# Side-chain changes in a minibinder against a DNA-packaging protein

Target, a DNA-packaging protein or one domain of it: MKVILDPEERQKIQSMVIEAVHDGIKQATNFKPYLNRKEVAKYFGVADSTISYWATLGMPIAVIDGRKLYGKQSITEWLKSKEQPKKEQNKKPLTIAVINGKKK

Starting minibinder, 86 residues: SIASWSPRVLRLLQRLLQAVRNSTKAQAESFDARMNAELGKMKGKSDDEDDDIYERALKRFIASLYRQAGSKLQKIIAKIEEAKSQ

Modelled complex:
Amino acid sequence: MKVILDPEERQKIQSMVIEAVHDGIKQATNFKPYLNRKEVAKYFGVADSTISYWATLGMPIAVIDGRKLYGKQSITEWLKSKEQPKKEQNKKPLTIAVINGKKK
Amino acid sequence: SIASWSPRVLRLLQRLLQAVRNSTKAQAESFDARMNAELGKMKGKSDDEDDDIYERALKRFIASLYRQAGSKLQKIIAKIEEAKSQ
């Protein structure tokens, strides 16, 4: 005897197939170490124009056969290099080091 | 309901859904590689033109993936009905 799925079962499988397509697209993008400009702007939560502006400030860009690709790791490292140290928090350790004798 | 299906049929469904995920991922990776190669060969483009070309092609490609889902659905349903008939 041939089994036929009912409409509720068919609709559930349809939802699962659509979700699987979405998941496959998402997996393809989540594992990319290099992104295009729009993708990297979304990744860092900035406008596309901000990515272009950061490039003028020395942000690293990979150029492959004329295509600009933006590396998640290398741009993160570049952003870390722009972090400002907290000068006011350094005074107490320096004063303590002078009082306790000069260790270098 | 699907929750009442035998473990054998549930495992088949999960394998078929995983095949959809894997095939879709591979197609998306292939699309990205092809588009980057094509854009790299084009001369004199601005960054805005590159982005526009890529985004238009991506939208069409994504729409095609969801259109293919109907055929994948019918194949999965057929395989499940066959398995439940055994």

The site ran from the target's N-terminal loop (Val3 to Leu5), along a largely nonpolar helical face (Ile13, Val17, Val21, Ile25), to a polar patch around Asn36, Arg37, Arg67 and Lys68. The binder covered it with an N-terminal loop and two helices. All structures and binding changes here were computed, not measured. Each mutant was built from, and compared with, the best design up to that point, called the template.

## 1. Leu73→Ala/Lys84→Met

In the binder's second helix, Leu73 rested against target Ile13 and Gln14, and Lys84 against target Val3 and Leu5. The mutant's predicted affinity was far lower than that of the starting design, which remained the template. No reliable bound arrangement emerged. Alanine may have left too little side chain to cover the target helix, but the two mutations could not be separated.

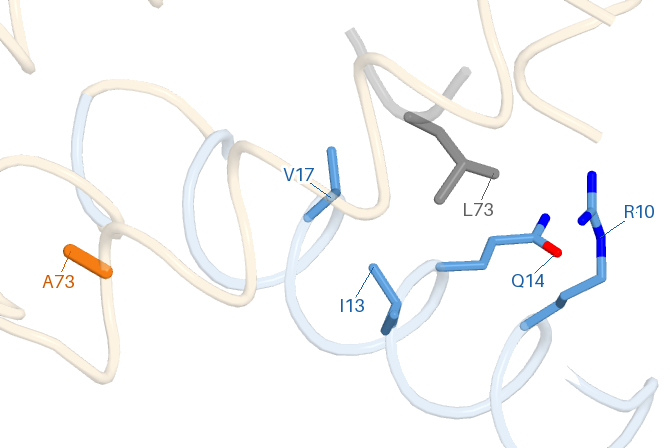
Leu73→Ala laid onto the template's pose, with the old side chain gray, the new one orange, and target Arg10, Ile13, Gln14 and Val17 blue. Throughout, dashed lines are the polar contacts of just the one model drawn; a bond that most other predictions lack is treated as absent in the text.

## 2. Ser85→Ile

The binder's last residue, Ser85, hydrogen-bonded to the backbone of target Val3. In the modelled complex, the mutant bound about as favorably as the template and was not kept. Isoleucine made a nonpolar contact with Val3, which may have offset the lost hydrogen bond.

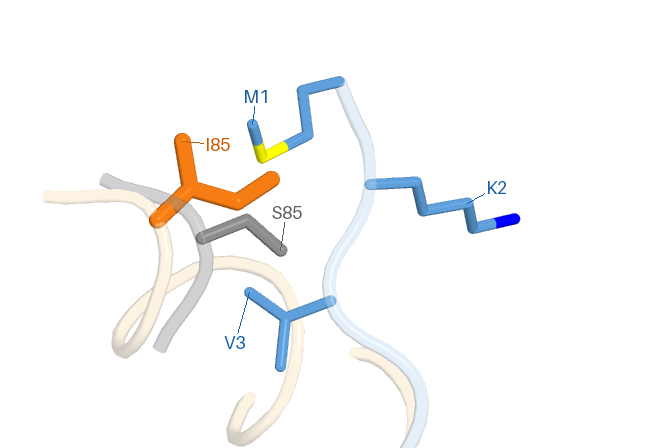
Ser85→Ile beside target Met1, Lys2 and Val3.

## 3. Lys25→Ile

Lys25, in the binder's first helix, lay against target Gly24, Gln27 and Ala28. Judged against the template, the mutant's predicted hold was firmer, and it became the new template.

Isoleucine kept the Gly24 and Gln27 contacts, while binder Thr24 reached target Ile25 and binder Glu29 left target Ala28. The lysine had formed no salt bridge with the target, so a compact nonpolar side chain probably suited this uncharged stretch better.

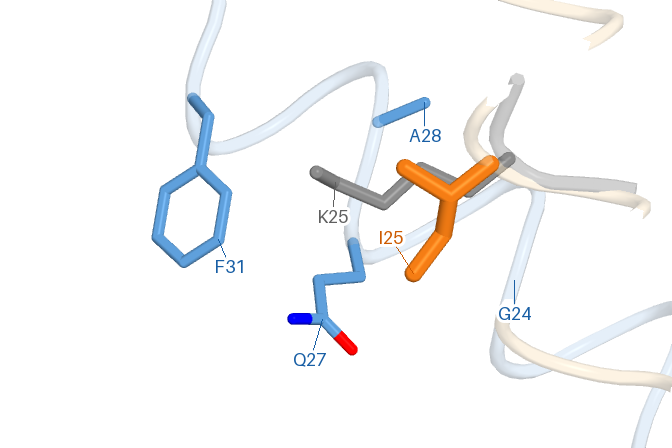
Lys25→Ile beside target Gly24, Gln27, Ala28 and Phe31.

## 4. Ser1→Asn/Ile2→Met

In the binder's opening loop, Ser1 grazed target Glu9, and Ile2 leaned on Glu9 and Lys12. The pair was predicted to hurt binding severely and was dropped. The complex could not be modelled with confidence, so contacts offered no explanation, and neither mutation could be singled out.

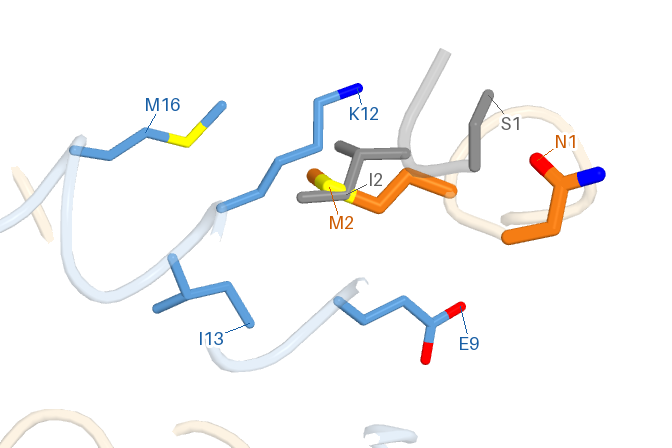
Ser1→Asn/Ile2→Met with target Glu9, Lys12, Ile13 and Met16.

## 5. Asp50→Leu

Asp50, early in the binder's second helix, formed a salt bridge with target Arg67. In predicted binding, the mutant was superior to the template, and Leu50 was carried forward.

Leucine lay against Arg67, and binder Asp51 switched its salt bridge from target Arg37 to Arg67 while gaining contact with target Asn36. A backbone hydrogen bond also appeared between binder Gly40 and target Gly66. Arginine has a hydrocarbon stem as well as a charged tip, and the new arrangement plausibly gave each a suitable partner.

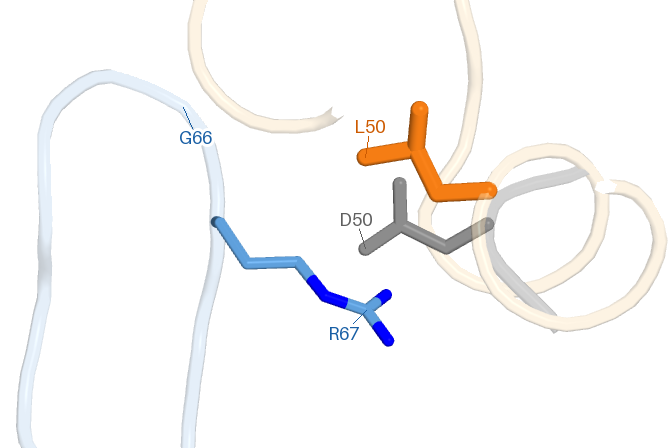
Asp50→Leu beside target Gly66 and Arg67.

## 6. Tyr66→His/Leu73→Val

In the binder's second helix, Tyr66 covered target Ile18, Val21 and Ile25, and Leu73 met target Ile13 and Gln14. With both mutations, the modelled complex seemed about as tightly bound, so the template stayed.

His66 only brushed target Val21 and Ile25, and Val73 touched target Gln14 and Val17. Binder Ile77 gained contact with target Ile13 as binder Trp5 lost it. This repacking may have compensated for the smaller side chains.

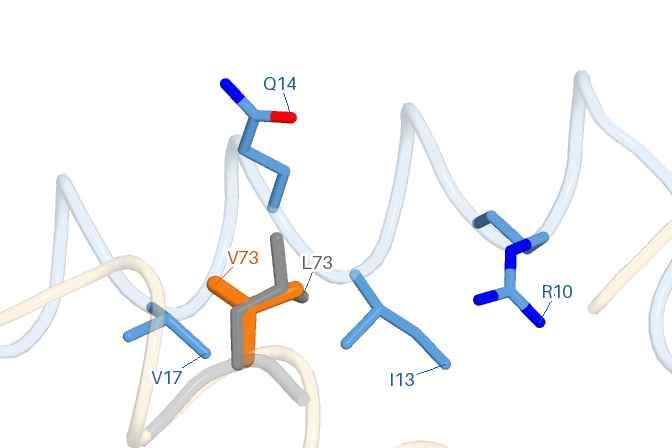
Leu73→Val beside target Arg10, Ile13, Gln14 and Val17.

## 7. Asp51→Trp

Binder Asp51 touched target Asn36 and paired with target Arg67. The mutant's computed affinity was lower than the template's, and aspartate was retained.

Tryptophan found no consistent partner, and the binder shifted toward target Asn30 and Phe31. Binder Asn36 lost its hydrogen bond to Arg67, binder Leu39 lost contact with the same arginine, and the Gly40 backbone bond disappeared. A bulky, uncharged ring apparently could not support this network.

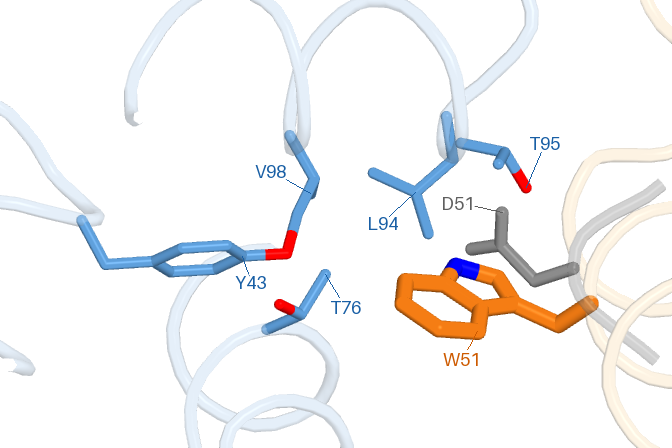
Asp51→Trp, with the old binder laid onto the new pose and target Tyr43, Thr76, Leu94, Thr95 and Val98 drawn.

## 8. Ala28→Met/Ile77→Ser

Ala28, in the binder's first helix, just reached the target's own Ala28, while Ile77 in the second helix lay against target Arg10. In the modelled complex, the mutant bound more favorably than the template, and both mutations were carried forward.

Met28 settled against target Ile25 and Ala28. Ser77 only skimmed target Leu5 and Arg10, but binder Gln74 gained a hydrogen bond to Arg10. Methionine may have filled a nonpolar gap, and serine may have made room for the new bond, although neither was tested alone.

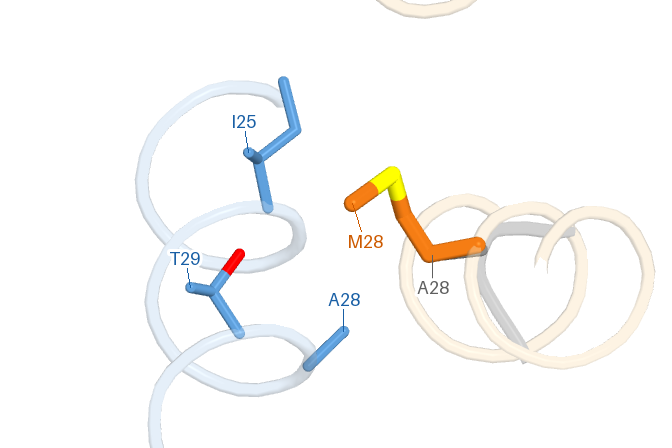
Ala28→Met beside target Ile25, Ala28 and Thr29.

## 9. Asp51→Glu

Binder Asp51 still contacted target Asn36 and bridged to target Arg67. Against the template, the mutant's predicted hold was far looser, and it was set aside.

Glutamate kept the Asn36 contact but paired with target Arg37 instead. The losses included the Gly40 backbone bond and the salt bridge from binder Asp47 to target Lys68. Together with the tryptophan result, this suggested that position 51 needed a short reach as well as a negative charge, since one extra methylene changed its partner.

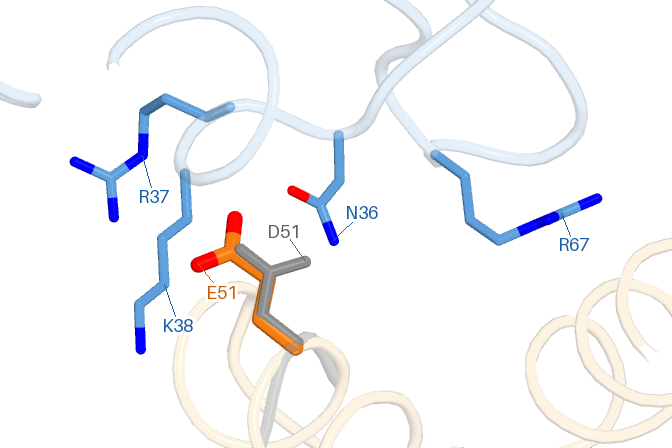
Asp51→Glu among target Asn36, Arg37, Lys38 and Arg67.

## 10. Gln74→Tyr

Binder Gln74 hydrogen-bonded to target Arg10. The mutation was predicted to be roughly neutral for binding and was not adopted. Tyrosine made no lasting contact with the target, which suggested that the glutamine's hydrogen bond had contributed little.

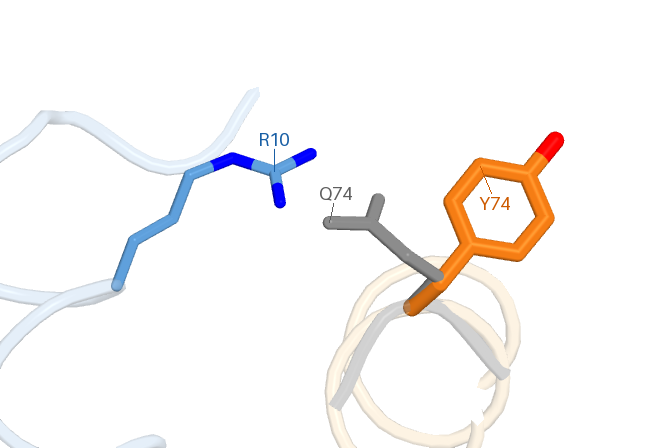
Gln74→Tyr with target Arg10.

## 11. Asn36→Tyr/Leu50→Ser

Asn36, in the binder's first helix, hydrogen-bonded to target Arg67 and touched both it and target Leu69. Binder Leu50 also flanked Arg67. In predicted binding, the mutant was far inferior to the template and was discarded.

Tyr36 retained both contacts without the hydrogen bond, while Ser50 no longer held on to the target. The Asp51 salt bridge to Arg67 and the Gly40 backbone bond were lost too. Disruption around Arg67 was the likely cause, with each mutation's share unknown.

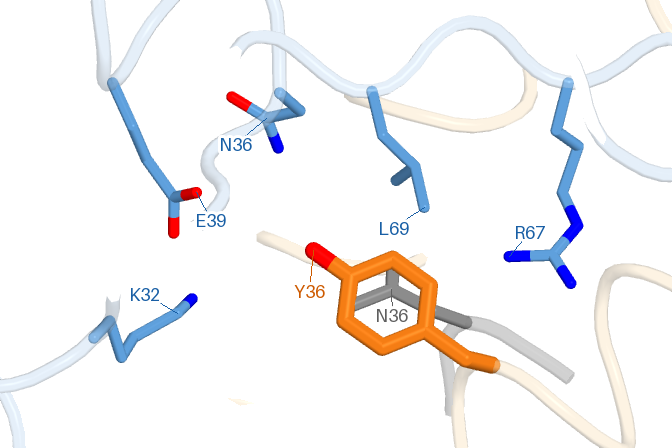
Asn36→Tyr among target Lys32, Asn36, Glu39, Arg67 and Leu69.

## 12. Leu17→Ser/Ser77→Met

Leu17, in the binder's first helix, sat against target Met16 and Val17, and binder Ser77 lightly touched target Leu5 and Arg10. With these mutations, the computed complex seemed about as tightly bound, leaving the template unchanged.

Ser17 kept only marginal contact, whereas Met77 spread over target Leu5, Arg10 and Ile13. Binder Leu13 also reached target Ile13 and Met16. Nonpolar contact gained in one place may have balanced that lost in another.

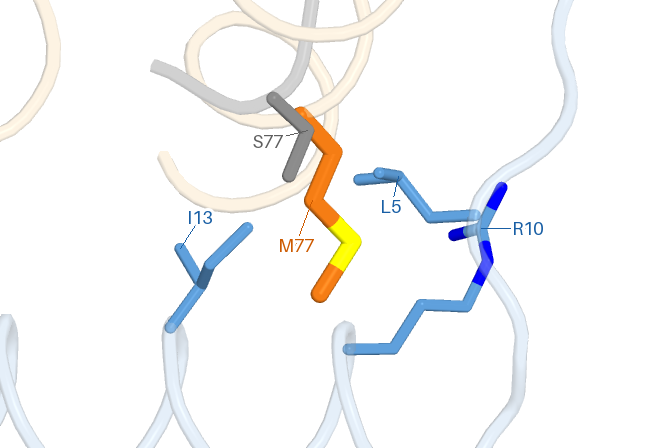
Ser77→Met beside target Leu5, Arg10 and Ile13.

## 13. Asp47→Glu

Asp47, near the start of the binder's second helix, formed a salt bridge with target Lys68. The mutant's predicted affinity was about the same as the template's, and it was not kept.

Glutamate touched target Arg37, Lys68 and Tyr70, bridging to Arg37 and hydrogen-bonding to Tyr70. The added contacts brought no clear benefit, perhaps because polar groups must give up water to make them.

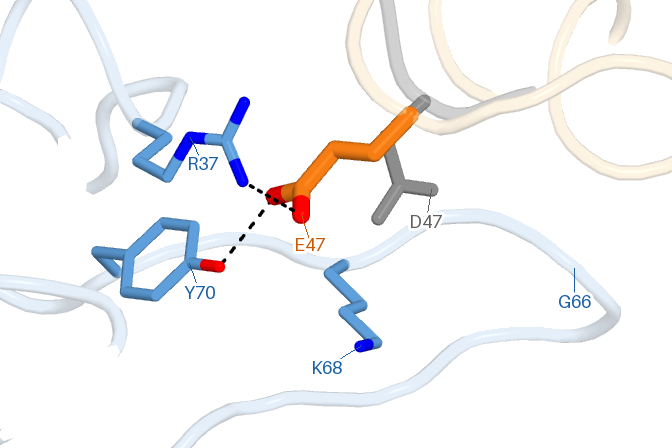
Asp47→Glu among target Arg37, Gly66, Lys68 and Tyr70.

## 14. Ile76→Val

Ile76, in the binder's second helix, made only glancing contact with target Ile13 and Val17. The mutant was modelled to bind about as favorably as the template, which stayed in place. Valine grazed the same residues, so the missing carbon had probably done little at the interface.

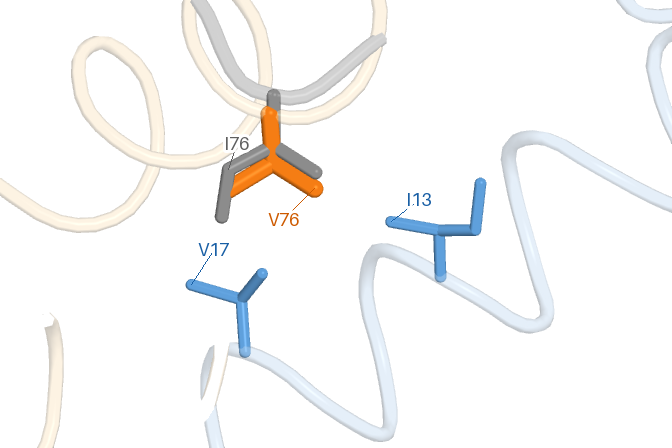
Ile76→Val near target Ile13 and Val17.

## 15. Val20→Thr

Val20, in the binder's first helix, rested on target Ala20. The mutant's predicted hold was neither clearly firmer nor looser than the template's, and valine was kept. Threonine preserved the contact, probably because it has nearly the same branched shape. The bond from binder Gln74 to target Arg10 disappeared, again without evident cost.

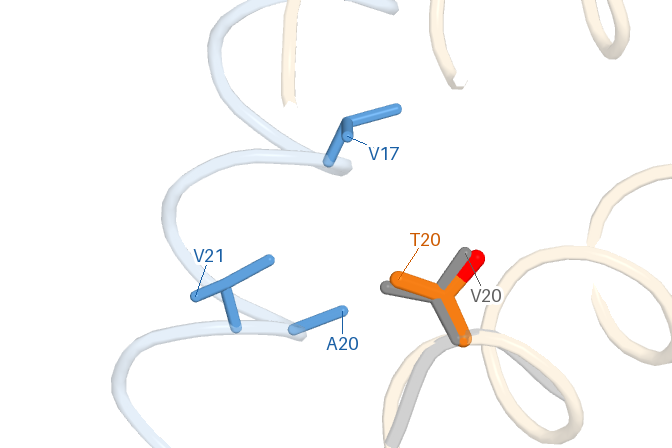
Val20→Thr beside target Val17, Ala20 and Val21.

## 16. Leu65→Thr

Leu65, in the binder's second helix, contacted target Ile25. The change was computed to be about neutral for binding and was not carried forward. Threonine only brushed target Val21. Other binder residues, including Met28, Ile62 and Tyr66, also covered target Ile25 and may have made the leucine dispensable.

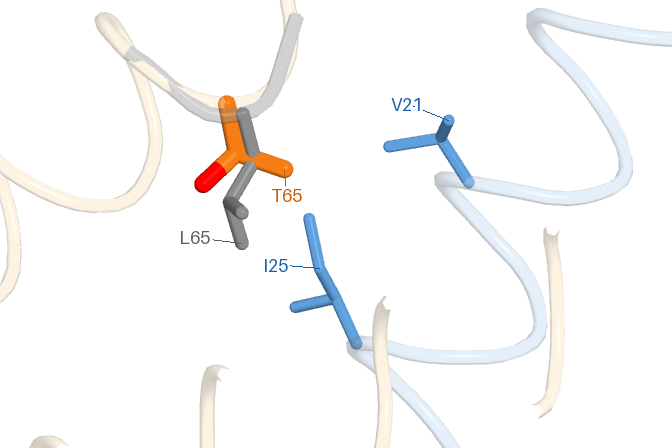
Leu65→Thr near target Val21 and Ile25.

## 17. Tyr54→Lys/Ser77→Ile

In the binder's second helix, Tyr54 lay at the fringe of target Lys32 and Arg67, and Ser77 at the fringe of target Leu5 and Arg10. In predicted binding, the mutant was inferior to the template and was dropped.

Lys54 formed a salt bridge with target Glu39 but came close to the positive Lys32, while Ile77 lay against Arg10. Target Arg67 lost its hydrogen bond with binder Asn36 and its contact with binder Leu39. Repulsion and a disturbed Arg67 network were plausible causes, though the return of isoleucine could also have contributed.

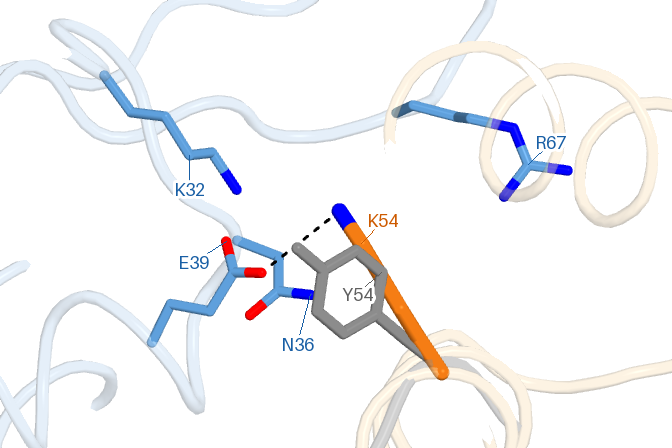
Tyr54→Lys among target Lys32, Asn36, Glu39 and Arg67.

## 18. Gln74→Glu

In the template, binder Gln74 still hydrogen-bonded to target Arg10. With glutamate, the modelled complex seemed about as tightly bound, so glutamine stayed. A salt bridge replaced the hydrogen bond. Since glutamine, glutamate and tyrosine fared alike, this position probably mattered little.

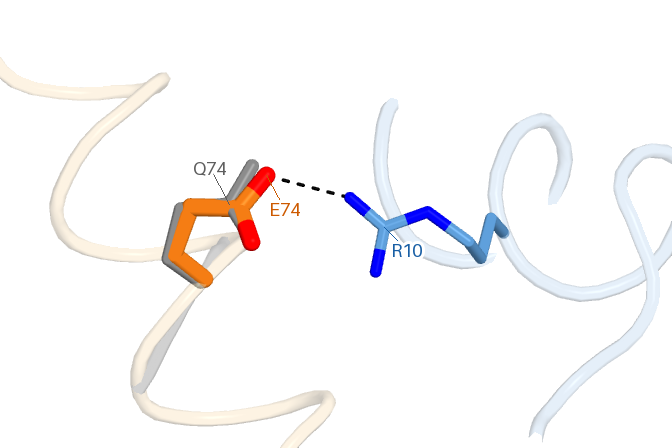
Gln74→Glu with target Arg10.

## The best design and what the target favored

The best design overall was mutant 8: SIASWSPRVLRLLQRLLQAVRNSTIAQMESFDARMNAELGKMKGKSDDELDDIYERALKRFIASLYRQAGSKLQKISAKIEEAKSQ

It carried Lys25→Ile/Ala28→Met/Asp50→Leu/Ile77→Ser. Its interface was modelled with confidence, and its predicted binding was far better than that of the starting design.

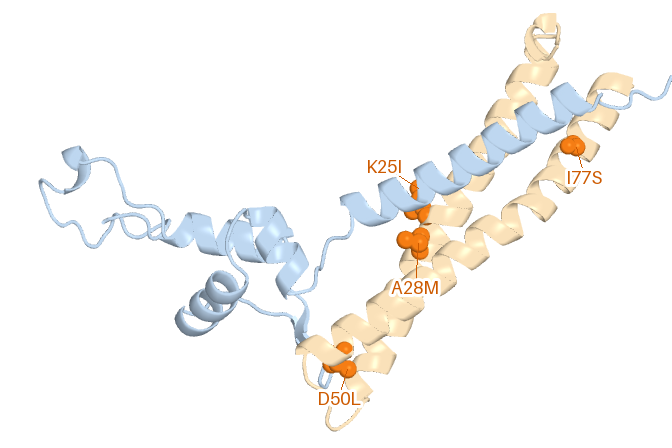
The whole final complex, with the target pale blue, the binder pale orange, and side chains that differ from the start as orange spheres.

Along target Gly24 to Ala28, the predictions favored nonpolar binder side chains: isoleucine at 25 and methionine at 28, the latter introduced only together with Ser77. Around target Arg67, they favored leucine at binder position 50, the short acid aspartate at 51 and a hydrogen-bonding asparagine at 36, supported by Leu39 and the backbone bond from Gly40 to target Gly66. Binder positions 20, 47, 65, 74, 76 and 85 tolerated the substitutions tried.

The predictions argued against a longer or bulkier residue at binder position 51. With the uncertainty of paired mutations, they also argued against Asn36→Tyr/Leu50→Ser, a lysine at 54 near target Lys32, and the changes tried at the binder's ends, Ser1→Asn/Ile2→Met and Leu73→Ala/Lys84→Met. The most consistent pattern to avoid was a loss of contacts around target Arg67, for which new salt bridges elsewhere did not compensate.